An exposed β-strand poses two chemical problems for a binder: its backbone needs hydrogen-bond partners in the correct register, and its mixture of oily and polar side chains needs a matching surface. Such a strand, with a neighbouring helix and loops, forms the site studied here on transcription elongation factor NusA from Caldiarchaeum subterraneum.

Target sequence: MPALEFPVCVFDLKTGVLCSKCEQKIREGELTPTDLEIMRFFLELEKKFPHISSLKYVRSLAADGYLFVFFERGFSSLPADVQTSLRNELGLRTGLRVKLMDISRDLNTFLQSLVAPARLLAINKVWLPDQTTEVKAVVDDERSVGAPPNVLSAIVQKVLNISVSFEFQRRTRLPPGRFGR

Starting minibinder: GIDDVTVEKKRSEKYIEVVARFVRRSGPIPVDNYEVFRAKISDRDRIRRAAEETRGRPEMQEVVAYFEEVLQ

In silico complex, binder last:
């Protein structure tokens, strides 16, 4: 029978006692105690939502009242109502604003998923004199993103080790004489 | 996939500016990409390092060739 995959032993999750290999992942920072709590909750959720049995949990990152949950692949393929239900269940359990998504090593794909339902319009890369690169992601609507730009930048830095800033095309409407270009 | 690659090259007495524009289709929605490099022509180390960083990128072949031309 297919079952949701975890980066730790399911037996360890159920018992609360980690084997040496799983405990090492915590010590090395690959996973955190927050990940353990989230994974245990996903064991409960699998009973309600068998759809998630095909997923592979990667990690979660919490920042400033937001929780980002990453899967290896397949989350975006779930029915939309299941995606929403999972977000709501985790939100209720954690008290955090939850974003679930598939992880990607490709910057373009990762950023598109990260800002959804907002649209990623462009990626601008500027080569700096110190041989580093400044990356700016242009997104259509700040209100559609679901997390502040500083949180999004922190998540990109943690997952991809890339410094990205976000710019938004949506502008506040002004009285006649549109000066907010 | 990457397509619609355009490279603009500008040169003054003291500076070069290279702008590469392309569309990246690795995700579900096409995304415009803009890369801008600007340097003093005298800053040969910076131009050389930029050429080295872009050499492994197929979409940047024209950019690498331009950097090498400037360095000659």
């Amino acid at each position: 029978m297919p079952a949701l995959e975890f980066p730790v032993c399911v037996f360890d999750l159920k018992t609360g006692v980690l084997c040496s290999k799983c405990e090492q992942k915590i010590r090395e920072g690959e996973l955190t105690p927050t990940d353990l709590e989230i994974m245990r909750f996903f064991l409960e959720l699998e009973k309600k939502f068998p759809h998630i049995s095909s997923l592979k949990y990667v990690r979660s990152l919490a920042a400033d009242g937001y929780l980002f949950v990453f899967f290896e692949r397949g989350f975006s393929s779930l029915p939309a109502d299941v995606q929403t239900s999972l977000r709501n269940e985790l939100g209720l359990r954690t008290g955090l604003r939850v974003k679930l998504m598939d992880i990607s090593r490709d910057l373009n794909t990762f950023l598109q998923s990260l800002v959804a339902p907002a649209r990623l319009l462009a990626i601008n890369k500027v080569w700096l004199p110190d041989q580093t690169t400044e990356v700016k992601a242009v997104v259509d609507d700040e209100r559609s993103v679901g997390a502040p730009p500083n949180v999004l930048s922190a998540i990109v830095q943690k997952v991809l080790n890339i410094s990205v800033s976000f710019e938004f095309q949506r502008r506040t409407r002004l009285p006649p004489g549109r000066f907010g270009r | 996939g990457i397509d619609d690659v355009t490279v603009e090259k500008k040169r003054s007495e003291k500076y070069i500016e290279v702008v590469a524009r392309f569309v990246r289709r690795s995700g579900p929605i096409p995304v415009d990409n803009y890369e801008v490099f600007r340097a003093k022509i005298s800053d040969r180390d910076r131009i050389r390092r930029a050429a080295e960083e872009t050499r492994g990128r197929p979409e940047m072949q024209e950019v690498v060739a331009y950097f090498e031309e400037v360095l000659q």

All structures and outcomes here come from computation, not from measurement. Each trial is compared with the template, the best design so far. Mutations are always in the 72-residue binder, and residues numbered above 100 belong to the target. At the start, the binder's third strand pairs with the target from Leu121 to Trp127.

Trial 1. Does p.Pro30Ser make a stronger binder, a weaker binder, or no change?

Result: No change is predicted. Pro30, in a binder loop, has no lasting contact with the target, and serine only grazes Leu120 and Leu121. New contacts appear elsewhere, including backbone pairing between binder Arg38 and target Trp127, without evident benefit. The template stays.

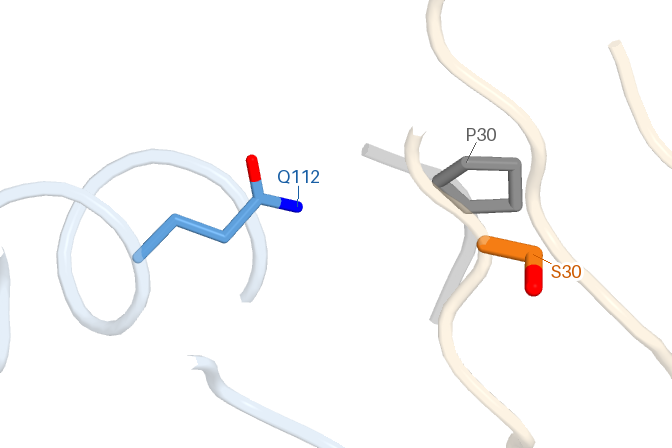
The p.Pro30Ser site, with the old side chain in gray, the new one in orange and target Gln112 in blue. Only one of the repeated predictions is pictured each time, with dashes for its possible hydrogen bonds; the text follows the consensus of the predictions, so the two can differ.

Trial 2. How does p.Val31Ile alter the interaction with the target?

Result: The predicted interaction is diminished. Val31, on the third strand, nestles among target Gln112, Leu120, Ala122 and Ile123. The isoleucine variant cannot be placed reliably, so its contacts are unknown, but the niche may be too snug for an extra carbon. Valine stays.

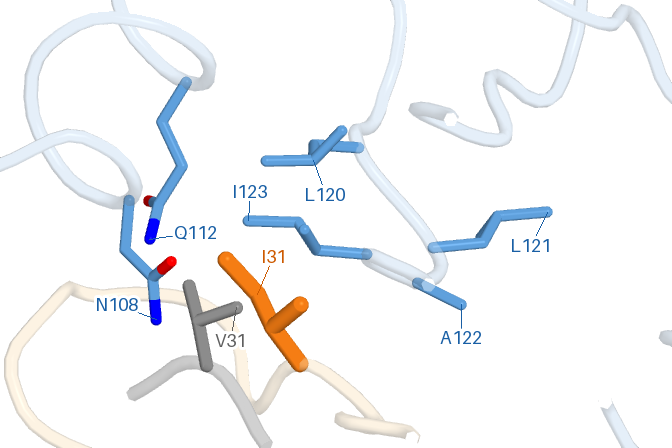
The p.Val31Ile site with target Gln112, Leu120, Ala122 and Ile123.

Trial 3. Would p.Arg24Asn bind more weakly than the template, or more strongly?

Result: More strongly, by prediction. Arg24, on the second strand, forms a salt bridge with target Asp106 and rests against Asn108. Asparagine keeps only the Asn108 contact. Perhaps an exposed salt bridge repays too little for restraining a long, flexible side chain. Asn24 enters the template.

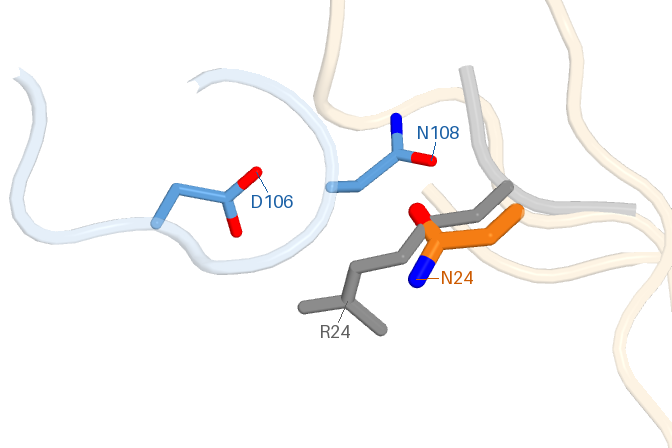
The p.Arg24Asn site with target Asp106 and Asn108.

Trial 4. Where do p.Pro28Leu and p.Phe37Met together belong: stronger, weaker, or no change?

Result: No change in computed binding. Loop residue Pro28 lies against target Gln112, which leucine only brushes. On the third strand, methionine takes over phenylalanine's contact with target Trp127, suggesting that a long nonpolar chain can stand in for the ring. Neither mutation is kept.

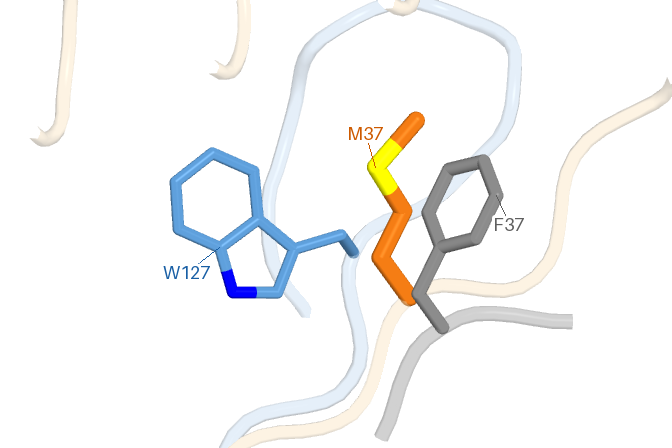
The p.Phe37Met site with target Trp127.

Trial 5. What do p.Phe37Trp and p.Arg46Tyr together do to the interaction?

Result: They leave the modelled interaction essentially unaltered. Position 37 still leans on target Trp127. In the binder's first helix, tyrosine preserves arginine's hydrogen bond to the Trp127 backbone and its contact with Pro129, and also reaches Leu128. The pair brings no net gain and is set aside.

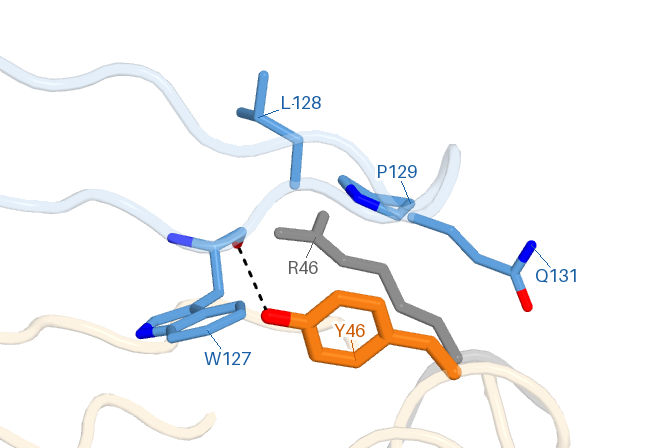
The p.Arg46Tyr site with target Trp127, Leu128, Pro129 and Gln131.

Trial 6. Would p.Ser26Arg weaken binding or strengthen it?

Result: Probably neither; the predictions are roughly equal. This loop position trades a hydrogen bond to target Asp106 for a salt bridge. Meanwhile, binder Pro28 and Val31 lose contact with Gln112, which may offset any benefit from pairing the charges. Serine stays.

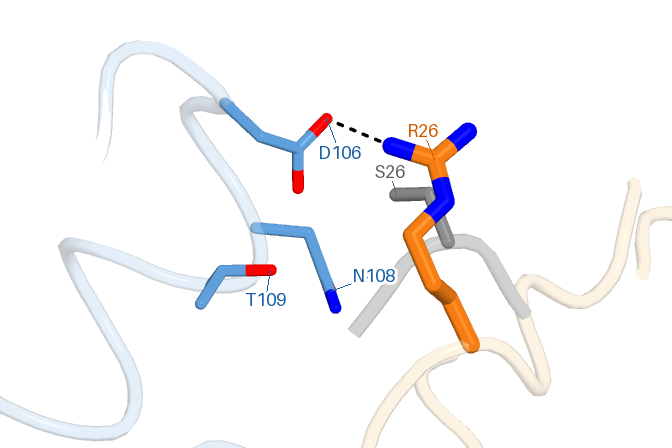
The p.Ser26Arg site with target Asp106, Asn108 and Thr109.

Trial 7. Is p.Asn24Gln a stronger binder, a weaker binder, or no different?

Result: A weaker binder is predicted. Asn24 sits against target Asn108, while the glutamine variant yields no dependable structure. Glutamine carries the same amide one carbon farther out. Since arginine also ranks below asparagine, a short reach may be what suits this spot. Asn24 stays.

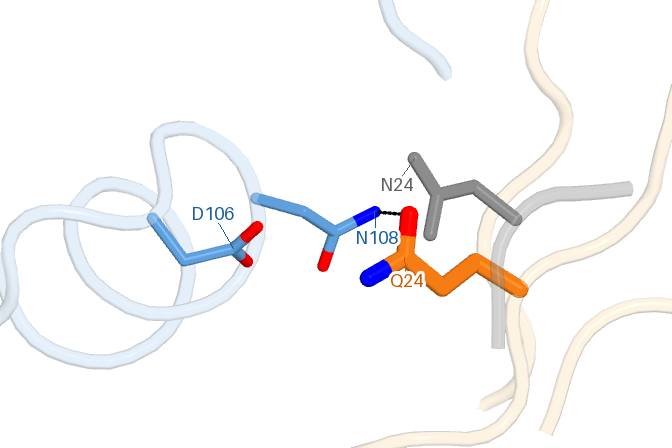
The p.Asn24Gln site with target Asp106 and Asn108.

Trial 8. How do p.Asp32Arg and p.Glu35Asp together affect the interaction?

Result: The computed interaction is greatly diminished. In the template's third strand, Asp32 pairs through its backbone with target Ile123, while Glu35 lies along Lys125 and hydrogen-bonds to Trp127. The variant has no trustworthy placement. Reversing one charge, shortening the other side chain, or both could be responsible. Neither is kept.

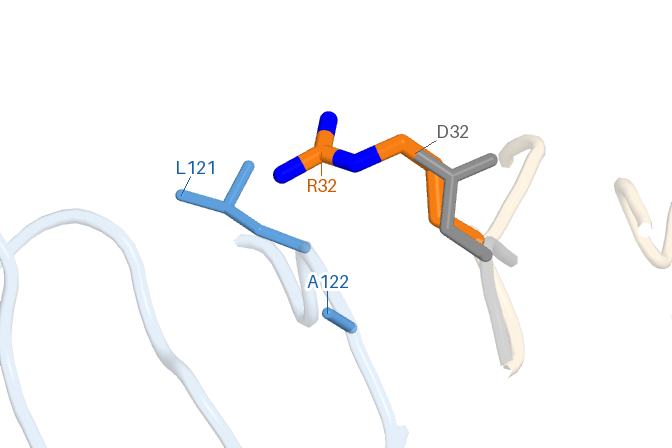
The p.Asp32Arg site with target Leu121 and Ala122.

Trial 9. Would p.Arg46Trp hold the target less tightly than the template, or more?

Result: Much more tightly, according to the prediction. Arg46 touches target Pro129 and hydrogen-bonds to the Trp127 backbone. Tryptophan spreads across Trp127, Leu128, Pro129 and Gln131, and bonds to the Leu128 backbone instead. Its broad double ring with an NH donor plausibly fits this patch better than tyrosine's single ring, which brings no gain in the paired change of trial 5. Trp46 joins the template.

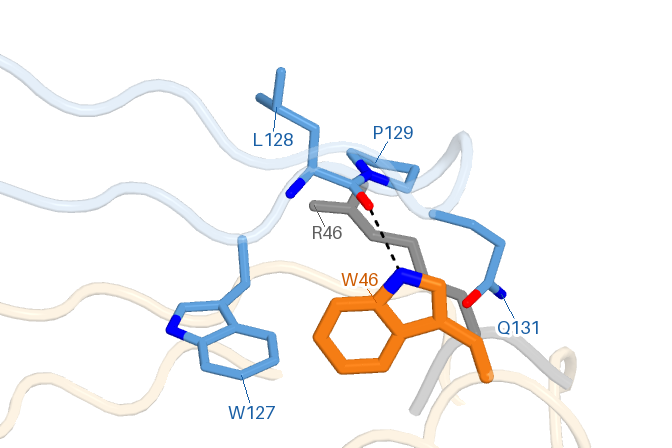
The p.Arg46Trp site with target Trp127, Leu128, Pro129 and Gln131.

Trial 10. Which describes p.Pro28Ala with p.Glu35His: stronger, weaker, or no change?

Result: Far weaker in predicted binding. Alanine gives up proline's faint contact with target Gln112. Histidine touches Lys125 and Trp127 but lacks glutamate's hydrogen bond to Trp127 and its negative charge beside the lysine. Position 35 seems the likelier cause, though neither mutation is tested alone. The template stays.

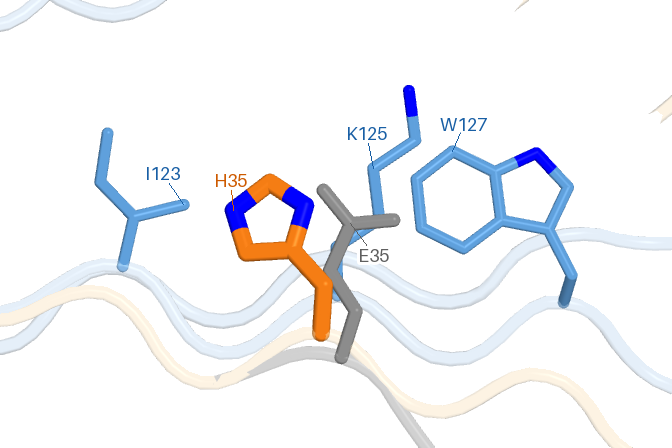
The p.Glu35His site with target Ile123, Lys125 and Trp127.

Trial 11. How does the interaction respond to p.Ile29Asn with p.Tyr34Gln?

Result: It is predicted to be enhanced. At loop position 29, asparagine loses a backbone hydrogen bond to target Gln112 but stays against Arg119 and gains a hydrogen bond to it. Gln34 retains backbone pairing with Ile123 and Lys125 while dropping tyrosine's contact with Asn124. An amide may suit Arg119 better than a hydrocarbon does, but the credit cannot be divided. Both mutations enter the template.

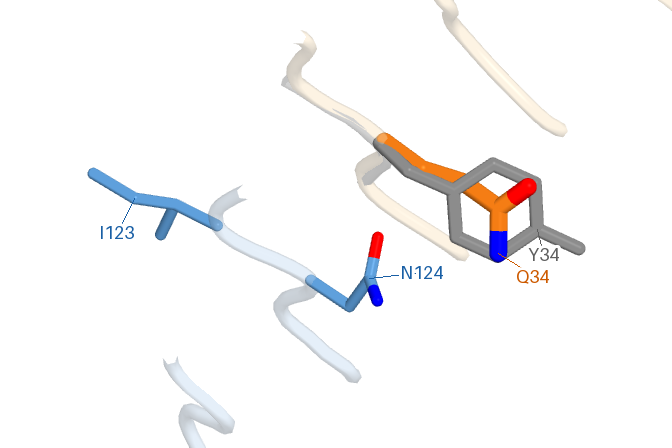
The p.Tyr34Gln site with target Ile123 and Asn124.

Trial 12. Would binding be weaker or stronger with p.Phe37Val?

Result: Weaker, as modelled. Both residues touch target Trp127, so the contacts alone do not explain the loss. Short, branched valine probably covers less of the ring, consistent with the larger methionine and tryptophan being tolerated in earlier pairs. Phe37 stays.

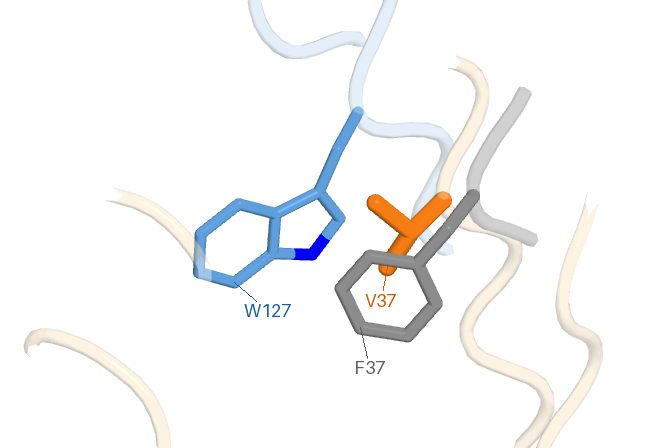
The p.Phe37Val site with target Trp127.

Trial 13. Do p.Asp32Tyr and p.Arg49Gln together give a stronger binder, a weaker one, or no change?

Result: No change is expected. Tyr32 maintains backbone pairing with target Leu121 and Ile123 but loses contact with Ala122. In the first helix, Gln49 remains against target Gln131 and adds a hydrogen bond to it. Gains and losses may cancel, and neither mutation is kept.

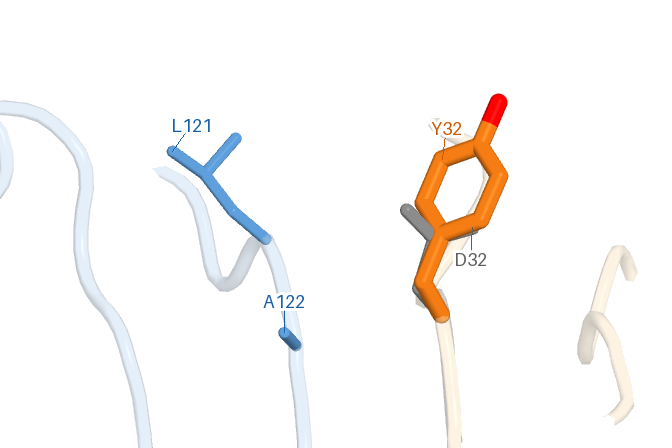
The p.Asp32Tyr site with target Leu121 and Ala122.

Trial 14. What effect does p.Val36Thr have on the interaction?

Result: It leaves the predicted interaction about the same. This third-strand position bonds to target Lys125 and Trp127 through its backbone, before and after. Threonine resembles valine in shape and also favors strands, which probably explains the tolerance. Valine stays.

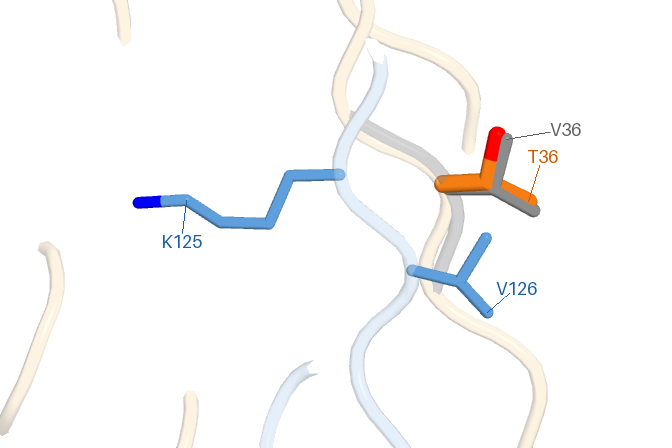
The p.Val36Thr site with target Lys125 and Val126.

Trial 15. Would p.Pro30Ile with p.Val36Tyr bind more weakly than the template, or more strongly?

Result: Probably neither; computed binding is roughly equal. Pro30 skims target Leu120, and isoleucine skims both Leu120 and Leu121. Tyr36 keeps the backbone bonds to Lys125 and Trp127 despite its bulk, suggesting that the side chain matters little here. The template stays.

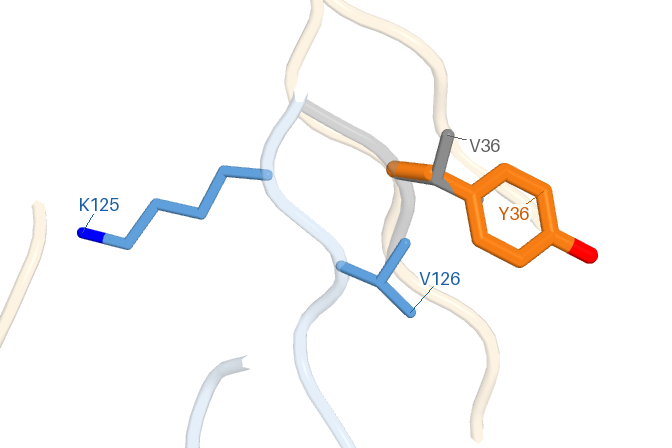
The p.Val36Tyr site with target Lys125 and Val126.

The best design overall carries p.Arg24Asn, p.Ile29Asn, p.Tyr34Gln and p.Arg46Trp. Its interface is modelled with confidence, and its predicted binding is far better than that of the starting design.

Final sequence: GIDDVTVEKKRSEKYIEVVARFVNRSGPNPVDNQEVFRAKISDRDWIRRAAEETRGRPEMQEVVAYFEEVLQ

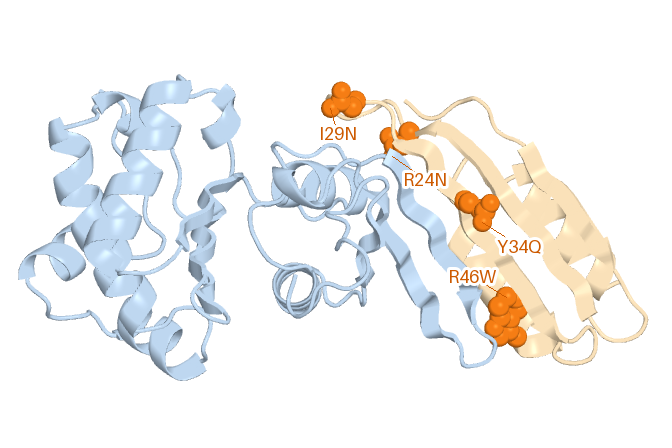
The whole final complex, with the target in pale blue, the binder in pale orange and side chains that differ from the start as orange spheres.

The predictions favor a binder that pairs with the target strand through the backbone of positions 32, 34 and 36, where some side-chain variety is tolerated. Around that pairing, they favor tryptophan at 46 to cover the target's Trp127 to Gln131 patch, compact valine at 31, a large nonpolar residue at 37 against Trp127, and short, neutral asparagine at 24 beside Asn108. Amides at 29 and 34 are favored as a pair. Glutamate at 35 is worth preserving near Lys125 and Trp127, since both variants that replace it fare far worse, although each carries a second mutation.

The changes tried at 26, 30 and 49 show no predicted benefit, even when they add a salt bridge or hydrogen bond. The predictions argue against enlarging position 31, lengthening 24 or shrinking 37 to valine, and suggest caution with a positive charge at 32.